# Nanobody replacements against an Aeromonas DUF3862 protein

The target is a DUF3862 domain-containing protein from Aeromonas.

Target sequence: MKQIMIGALVALLLTGCSKLNRDNYDKLKMGMTYAQASEILGKAERCDDALGTTSCVWGGEGKNIKIRFIADKATFFSSEGIN

Starting nanobody, numbered sequentially rather than by an antibody scheme: QVQLVESGGGLVQAGGSLRLSCAASGRLSSNVLFGWFRQAPGKEREIVGAINVAYDFLYYADSVRGRVTISRDYAQNTVYLQMNSLKPEDTAVYYCAADDEDDTKLAAFPWGDDYWGQGTQVTVSS

Backbone model:
């Protein structure tokens, strides 16, 4: 049971990293929804809501894509370590 | 490093107007999301509106829609909040915040503690 949980976590991280590349980042457009971004990048590692804004992060320290949504529309995105 | 400084607050009669400024110092990229926020006495900080200077993205919260305009002076790295038809309920400290494409710091919450101004007080008397 415990090893299954650990294995699932590792597999999720590897899947996220494989979609974090320049080609996919360049497909992102202002105004797209989370669902549309998820079609390109997969499920975000985490999304946090505050102050009328949702910030979603794909990947982690050193290699990530961040998208900020207001009213479910992408208004800002940035990347680290992509390519 | 980028620093934000709000100005333009003050005391105004109900029905009046104020223009707040958020001046950014330091280097900003061409893709910056600016937000205006406010915190009234005894209330949580709330978004007033936002602008992405790379695109014509504008957002206004329902509580201020139709009474405020956000604009940007790209030459002076300044974002404005024009407030009209002010009400006593608009009394608050107003803050600006920014997210810049060149800032890769991961924040646990949107609008982390990077790139916030110190706030400017707006007081609307009846």
């Amino acid at each position: 049971m415990k090893q299954i949980m650990i294995g699932a976590l590792v597999a999720l991280l590897l899947t996220g990293c494989s979609k974090l590349n320049r080609d996919n980042y360049d497909k992102l457009k202002m105004g797209m929804t989370y669902a549309q971004a998820s079609e390109i990048l997969g499920k975000a590692e985490r999304c946090d809501d505050a102050l009328g804004t949702t910030s979603c992060v794909w990947g982690g320290e050193g290699k990530n894509i961040k998208i900020r949504f207001i009213a479910d529309k992408a208004t800002f995105f940035s990347s680290e370590g992509i390519n | 490093q980028v620093q934000l400084v709000e100005s333009g607050g003050g005391l105004v009669q109900a029905g009046g107007s104020l223009r707040l400024s958020c001046a950014a110092s330091g280097r900003l990229s061409s893709n910056v999301l600016f937000g205006w926020f406010r915190q009234a006495p005894g209330k949580e900080r709330e978004i007033v509106g936002a602008i992405n200077v790379a695109y014509d993205f504008l957002y206004y919260a329902d509580s201020v829609r139709g009474r405020v305009t956000i604009s940007r002076d790209y030459a002076q790295n300044t974002v404005y909040l024009q407030m009209n038809s002010l009400k006593p309920e608009d009394t608050a400290v107003y803050y600006c915040a920014a997210d810049d494409e060149d800032d890769t710091k991961l924040a646990a919450f949107p609008w982390g503690d990077d790139y916030w101004g110190q706030g400017t007080q707006v007081t609307v008397s009846s």

All structures and outcomes here come from model predictions, not from experiments.

## Trial 1: F57Y, T104V

In the starting design, our first baseline, CDR2 Phe57 rests against target Ile70 and Thr75, while CDR3 Thr104 grazes target Glu80. With F57Y and T104V in place, the binder is predicted to bind far better, and this variant becomes the baseline.

Tyr57 meets target Met30, Gly31 and Thr75, and Val104 lies against target Lys66 and Phe76. Valine plausibly suits that greasy patch better than polar threonine, though either replacement could drive the gain.

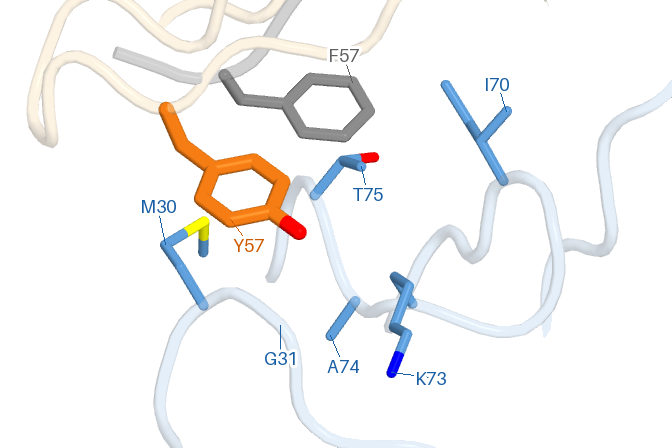
F57Y near target Met30, Gly31, Ile70 and Thr75, with the old side chain gray, the new one orange and target residues blue. These views use one predicted model apiece and draw its polar contacts as dashes; a bond that most other predictions lack is treated as absent in the text.

## Trial 2: L33I, N52D, D99G

CDR1 Leu33 contacts target Thr75 and Phe76, CDR2 Asn52 hydrogen-bonds to the target's Thr75 backbone, and CDR3 Asp99 forms a salt bridge with target Arg68. Of the baseline and this variant, the baseline is by far the better predicted binder.

The variant has no reliable placement on the target. Glycine cannot make the salt bridge and aspartate lacks asparagine's hydrogen-bond donor, so both are suspects.

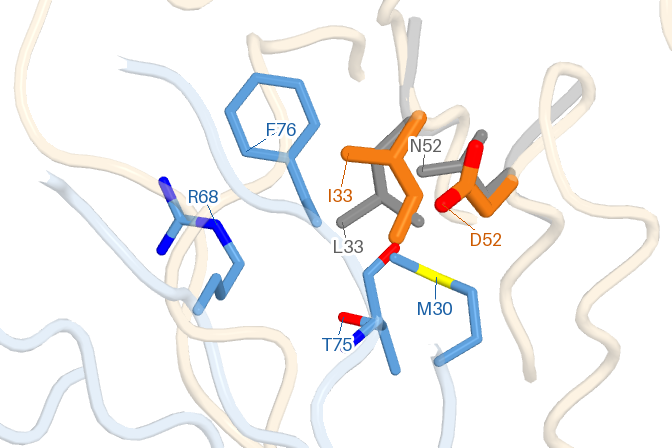
L33I and N52D, overlaid on the baseline pose, near target Met30, Arg68, Thr75 and Phe76.

## Trial 3: L33I, F109P, P110H

Leu33 is replaced along with CDR3 Phe109, which contacts target Ser55, Lys66 and Arg68, and Pro110, which touches target Ala50. The modeled complex is strongly destabilized.

No dependable binding mode emerges. Moving the proline probably reshapes CDR3 while removing a broad aromatic contact.

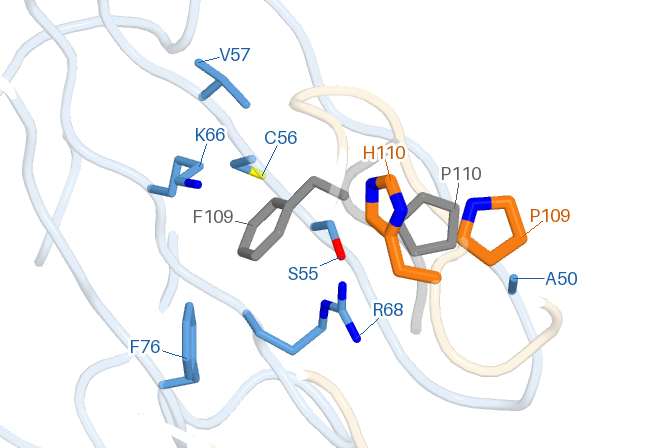
F109P and P110H near target Ala50, Ser55, Lys66 and Arg68.

## Trial 4: A54K, W111F, D113F

CDR2 Ala54 and CDR3 Asp113 have no lasting target contact, while CDR3 Trp111 touches target Arg68 and hydrogen-bonds to Thr53. These replacements boost predicted binding, and all three carry forward.

Lys54 stays unengaged and Phe111 only brushes target Arg46 and Ala50, but Phe113 now lies against target Arg68. Binder Glu101 also gains hydrogen bonds to target Tyr25 and Ser78. An aromatic ring beside arginine is often favorable and may contribute here.

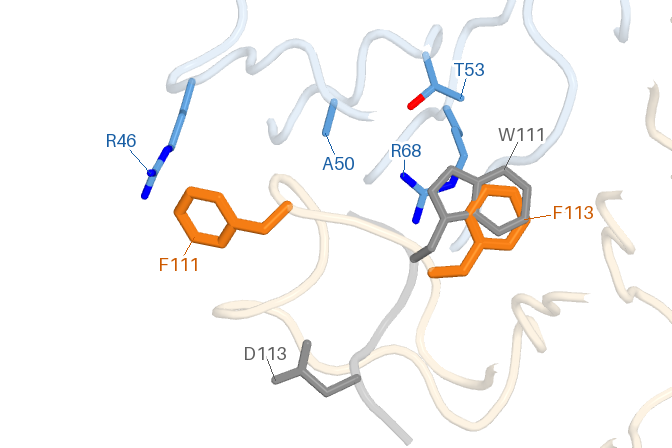
W111F and D113F, with the earlier binder overlaid on the new pose, near target Arg46, Ala50, Thr53 and Arg68.

## Trial 5: D100N, G112S

In CDR3, Asp100 skims target Phe76, and the Gly112 backbone hydrogen-bonds to target Arg68. With D100N and G112S, predicted affinity climbs, giving a new baseline.

Both positions keep their contacts. Elsewhere, binder Asn31 engages target Phe76 and the Phe77 backbone, while binder Glu101 loses its bond to target Tyr25. The benefit may be indirect, perhaps because serine restrains the loop more than glycine.

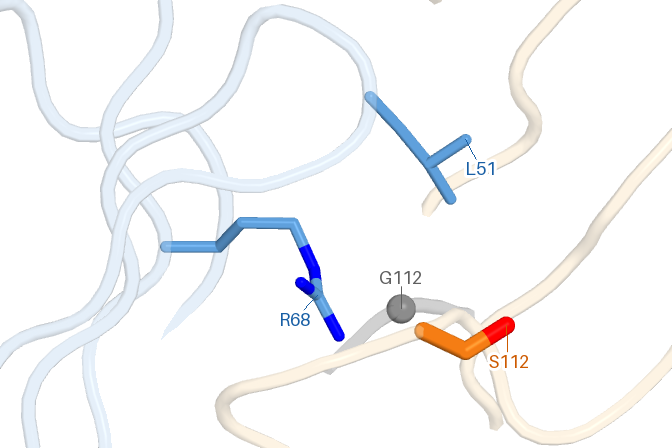
G112S near target Leu51 and Arg68.

## Trial 6: N31M, Y55D, L106M

CDR1 Asn31 hydrogen-bonds to the target's Phe77 backbone, CDR2 Tyr55 touches target Met30, and CDR3 Leu106 nestles among target Val57, Gly60, Glu61, Asn64 and Lys66. With these replacements, the binder is expected to bind far worse.

The model cannot place it with confidence. Methionine lacks Asn31's amide, and aspartate is a poor partner for target Met30, but their effects cannot be separated from that of L106M.

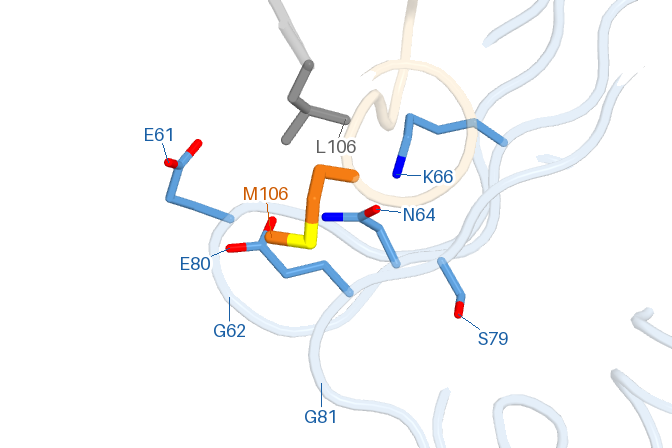
L106M, overlaid on the baseline pose, near target Glu61, Asn64 and Lys66.

## Trial 7: F109Y, S112E

Binder Phe109 contacts target Ser55, Lys66, Ile67, Arg68 and Phe76, and both its backbone and that of Ser112 hydrogen-bond to Arg68. Between baseline and variant, the prediction favors the baseline.

Glu112 keeps its backbone bond, but Tyr109 leaves the site and merely grazes target Arg46. The site may have no room for the added hydroxyl.

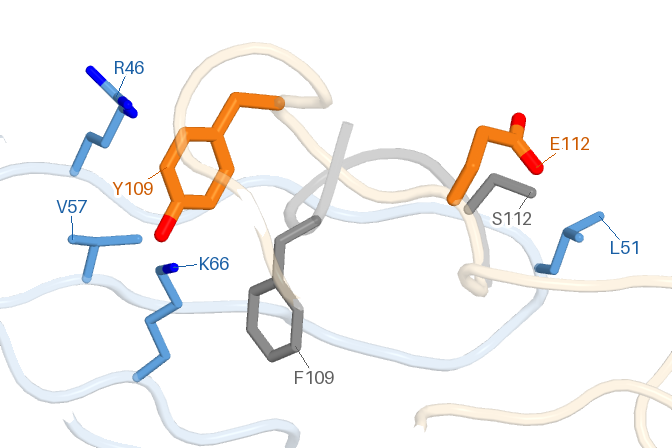
F109Y and S112E, with the baseline overlaid on the new pose, near target Arg46, Leu51, Val57 and Lys66.

## Trial 8: D99R, V104P, L106F

Binder Asp99 pairs with target Arg68, Val104 rests on target Lys66 and Phe76, and Leu106 sits beside target Val57. When the replacements are modeled, the complex is greatly destabilized.

Its geometry is too uncertain to assign contacts. Arg99 would repel target Arg68, and proline and the bulkier phenylalanine could also distort CDR3.

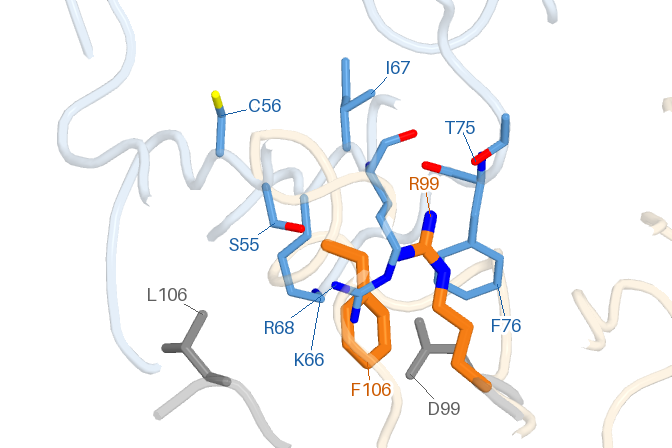
D99R and L106F, overlaid on the baseline pose, near target Ser55, Lys66, Arg68 and Phe76.

## Trial 9: L33F, F113L

Binder Leu33 lies against target Thr75 and Phe76, and Phe113 against target Arg68. The pair sharply reduces predicted binding.

Phe33 additionally reaches target Arg68 and Ile70, and Leu113 still touches Arg68. However, binder Ser112 loses its bond to Arg68, and Pro110 leaves target Arg46. Crowding by Phe33 or loss of the ring at 113 may disturb the arrangement around Arg68.

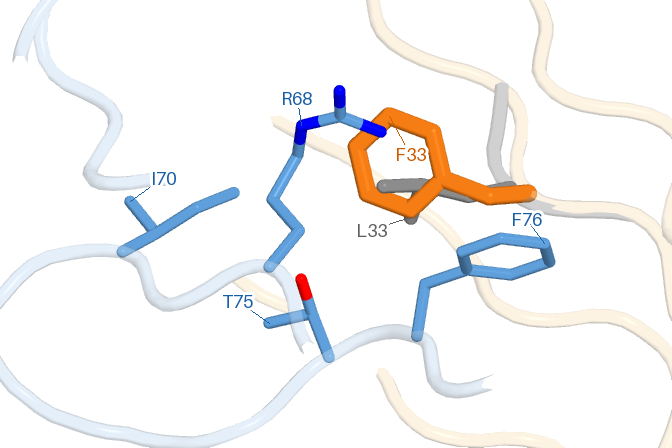
L33F near target Arg68, Ile70, Thr75 and Phe76.

## Trial 10: Y55P, D99G, L106S

Binder Tyr55 contacts target Met30, Asp99 pairs with target Arg68, and Leu106 occupies the site around target Val57 and Asn64. With these replacements, predicted affinity falls steeply.

No credible pose results. Each new side chain is smaller, so the salt bridge and hydrophobic packing are probably lost together.

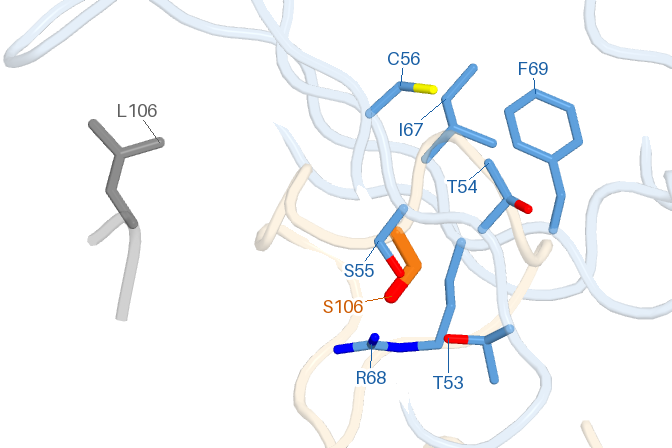
L106S, overlaid on the baseline pose, near target Thr53, Ser55, Ile67 and Arg68.

## Trial 11: L33G, D99P, P110E

Binder Leu33 and Asp99 both touch target Phe76, with Asp99 also bridging to Arg68, while Pro110 contacts target Arg46 and Asp48. The variant is predicted to bind far worse.

Its position on the target is unresolved. Likely causes include the missing leucine side chain, the missing charge at 99 and a loop reshaped by relocating proline.

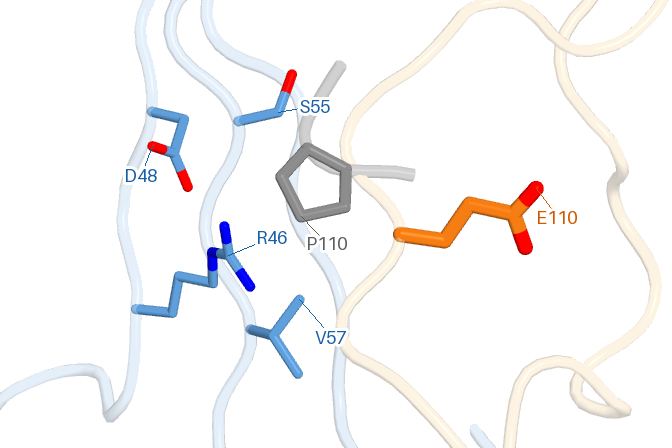
P110E, overlaid on the baseline pose, near target Arg46, Asp48, Ser55 and Val57.

## Trial 12: F111S, F113H

Binder Phe111 rests against target Arg46 and Asp48, and Phe113 against target Arg68. Of the two designs, the baseline is the much stronger predicted binder.

Neither Ser111 nor His113 holds a persistent contact, and binder Phe109 loses its backbone bond to target Arg68. These smaller, more polar side chains appear to support the loop less well.

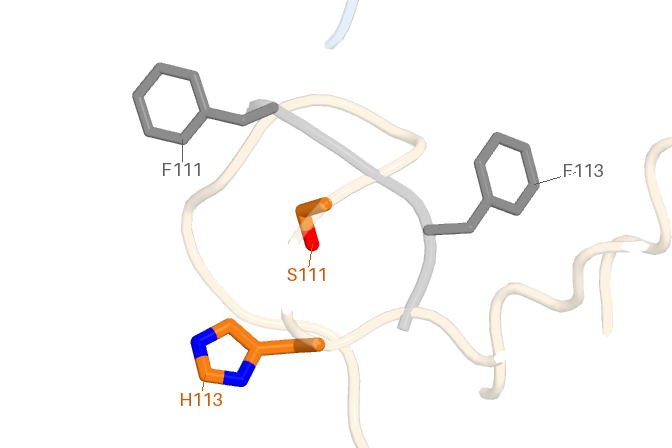
F111S and F113H, with the baseline overlaid on the new pose and no target residue close enough to draw.

## Trial 13: Y57S, D99P, F109E

Binder Tyr57 covers target Met30, Gly31 and Thr75, Asp99 pairs with target Arg68, and Phe109 spans the surface from target Ser55 to Phe76. The modeled complex is severely destabilized.

The binder adopts a different pose, with Ser57 and Pro99 disengaged. Glu109 forms a salt bridge with target Arg68 and a hydrogen bond to Thr75, which apparently cannot make up for the lost aromatic packing and the original bridge.

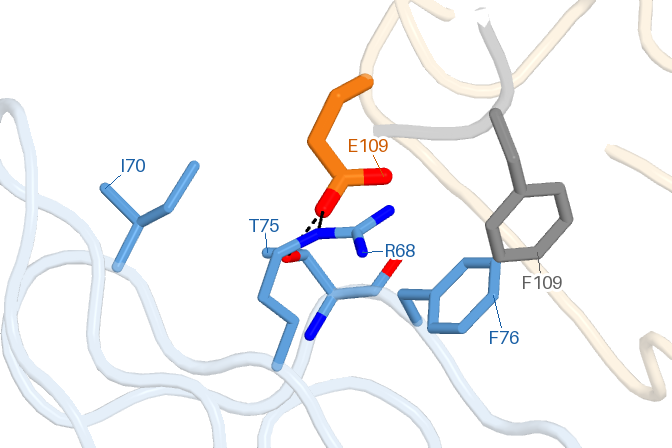
F109E, with the baseline overlaid on the new pose, near target Arg68, Ile70, Thr75 and Phe76.

## Trial 14: N31G, L106Y

Binder Asn31 touches target Phe76 and hydrogen-bonds to the Phe77 backbone, while Leu106 reaches from target Val57 to Lys66. The replacements greatly reduce predicted binding.

Gly31 loses the bond and only skims target Phe76. Tyr106 keeps most of leucine's partners except target Lys66, while binder Pro110 and Phe111 leave target Arg46. Both the missing amide and a ring that nudges CDR3 may contribute.

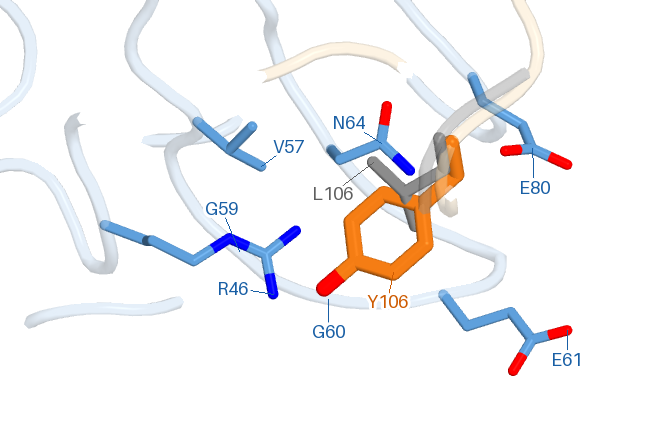
L106Y near target Val57, Gly60, Glu61 and Asn64.

## Trial 15: Y59F, F111W

CDR2 Tyr59 contacts target Ile70 and Ala71, and CDR3 Phe111 contacts target Arg46 and Asp48. With Y59F and F111W, predicted affinity drops.

Both new residues keep the same partners, so the contacts do not explain the decline.

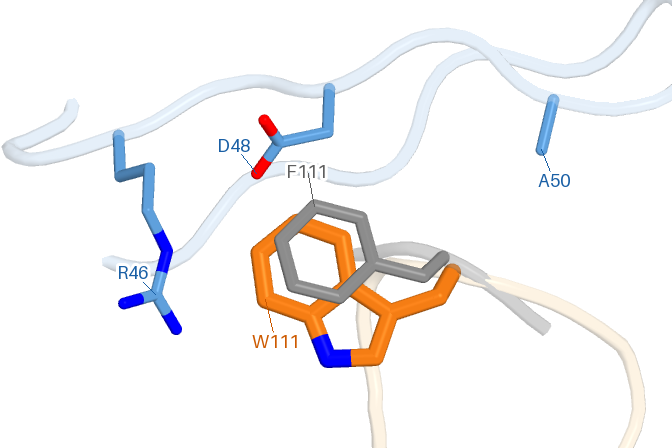
F111W near target Arg46, Asp48 and Ala50.

## Trial 16: Y59S, L106A, P110K

Binder Tyr59 lies on target Ile70 and Ala71, Leu106 beside target Val57 and Asn64, and Pro110 against target Arg46 and Asp48. The variant is expected to bind worse.

The pose shifts. Ser59 hydrogen-bonds to the target's Ile70 backbone, and framework Ile47 engages target Leu51, Gly52 and Thr53. However, Ala106 disengages, Lys110 only brushes target Lys66, and binder Phe109 leaves target Ser55 and Lys66. Weaker CDR3 packing probably outweighs the new contacts.

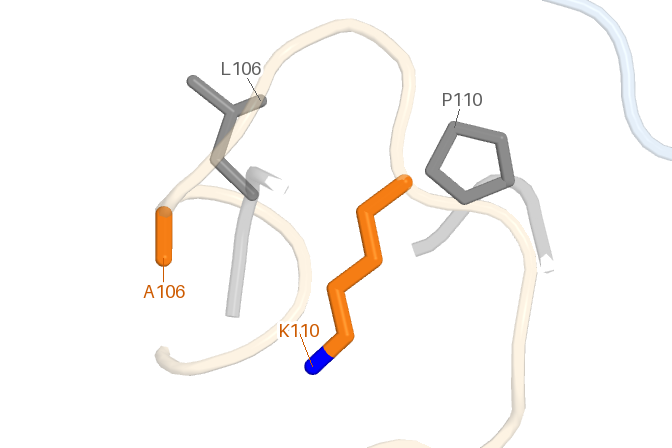
L106A and P110K, with the baseline overlaid on the new pose and no target residue close enough to draw.

## Final design

The best design comes from trial 5 and carries A54K, F57Y, D100N, T104V, W111F, G112S and D113F. It is predicted to bind far better than the start, with a confidently modeled interface.

Final sequence: QVQLVESGGGLVQAGGSLRLSCAASGRLSSNVLFGWFRQAPGKEREIVGAINVKYDYLYYADSVRGRVTISRDYAQNTVYLQMNSLKPEDTAVYYCAADNEDDVKLAAFPFSFDYWGQGTQVTVSS

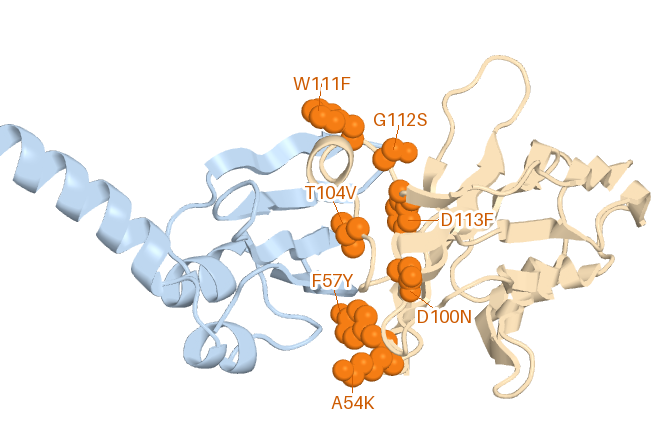
The final complex, with the target pale blue, the binder pale orange and side chains that differ from the start as orange spheres.

## What the predictions favor

The predictions favor a binder built around target Arg68 and Phe76. In CDR3, acidic Asp99 pairs with Arg68, the rings of Phe109 and Phe113 flank it, and the backbones of Phe109 and Ser112 hydrogen-bond to it. Medium-sized aliphatic side chains suit the nearby surfaces: binder Leu33 and Val104 at target Phe76, and Leu106 near target Val57.

Around this core, the favored binder uses the amides of Asn31 and Asn52 to bond to the target backbone at Phe77 and Thr75. Its Tyr55, Tyr57 and Tyr59 cover the target's Met30 and Ile70 region, Pro110 and Phe111 meet target Arg46 and Asp48, and framework Phe37, Arg45 and Trp116 contact target Leu51.

The predictions disfavor removing or reversing the charge at binder position 99, resizing Leu33 or Leu106, moving the CDR3 proline, and trading contacting aromatics for small or polar residues. Every trial combines replacements, so these preferences are inferences rather than isolated effects.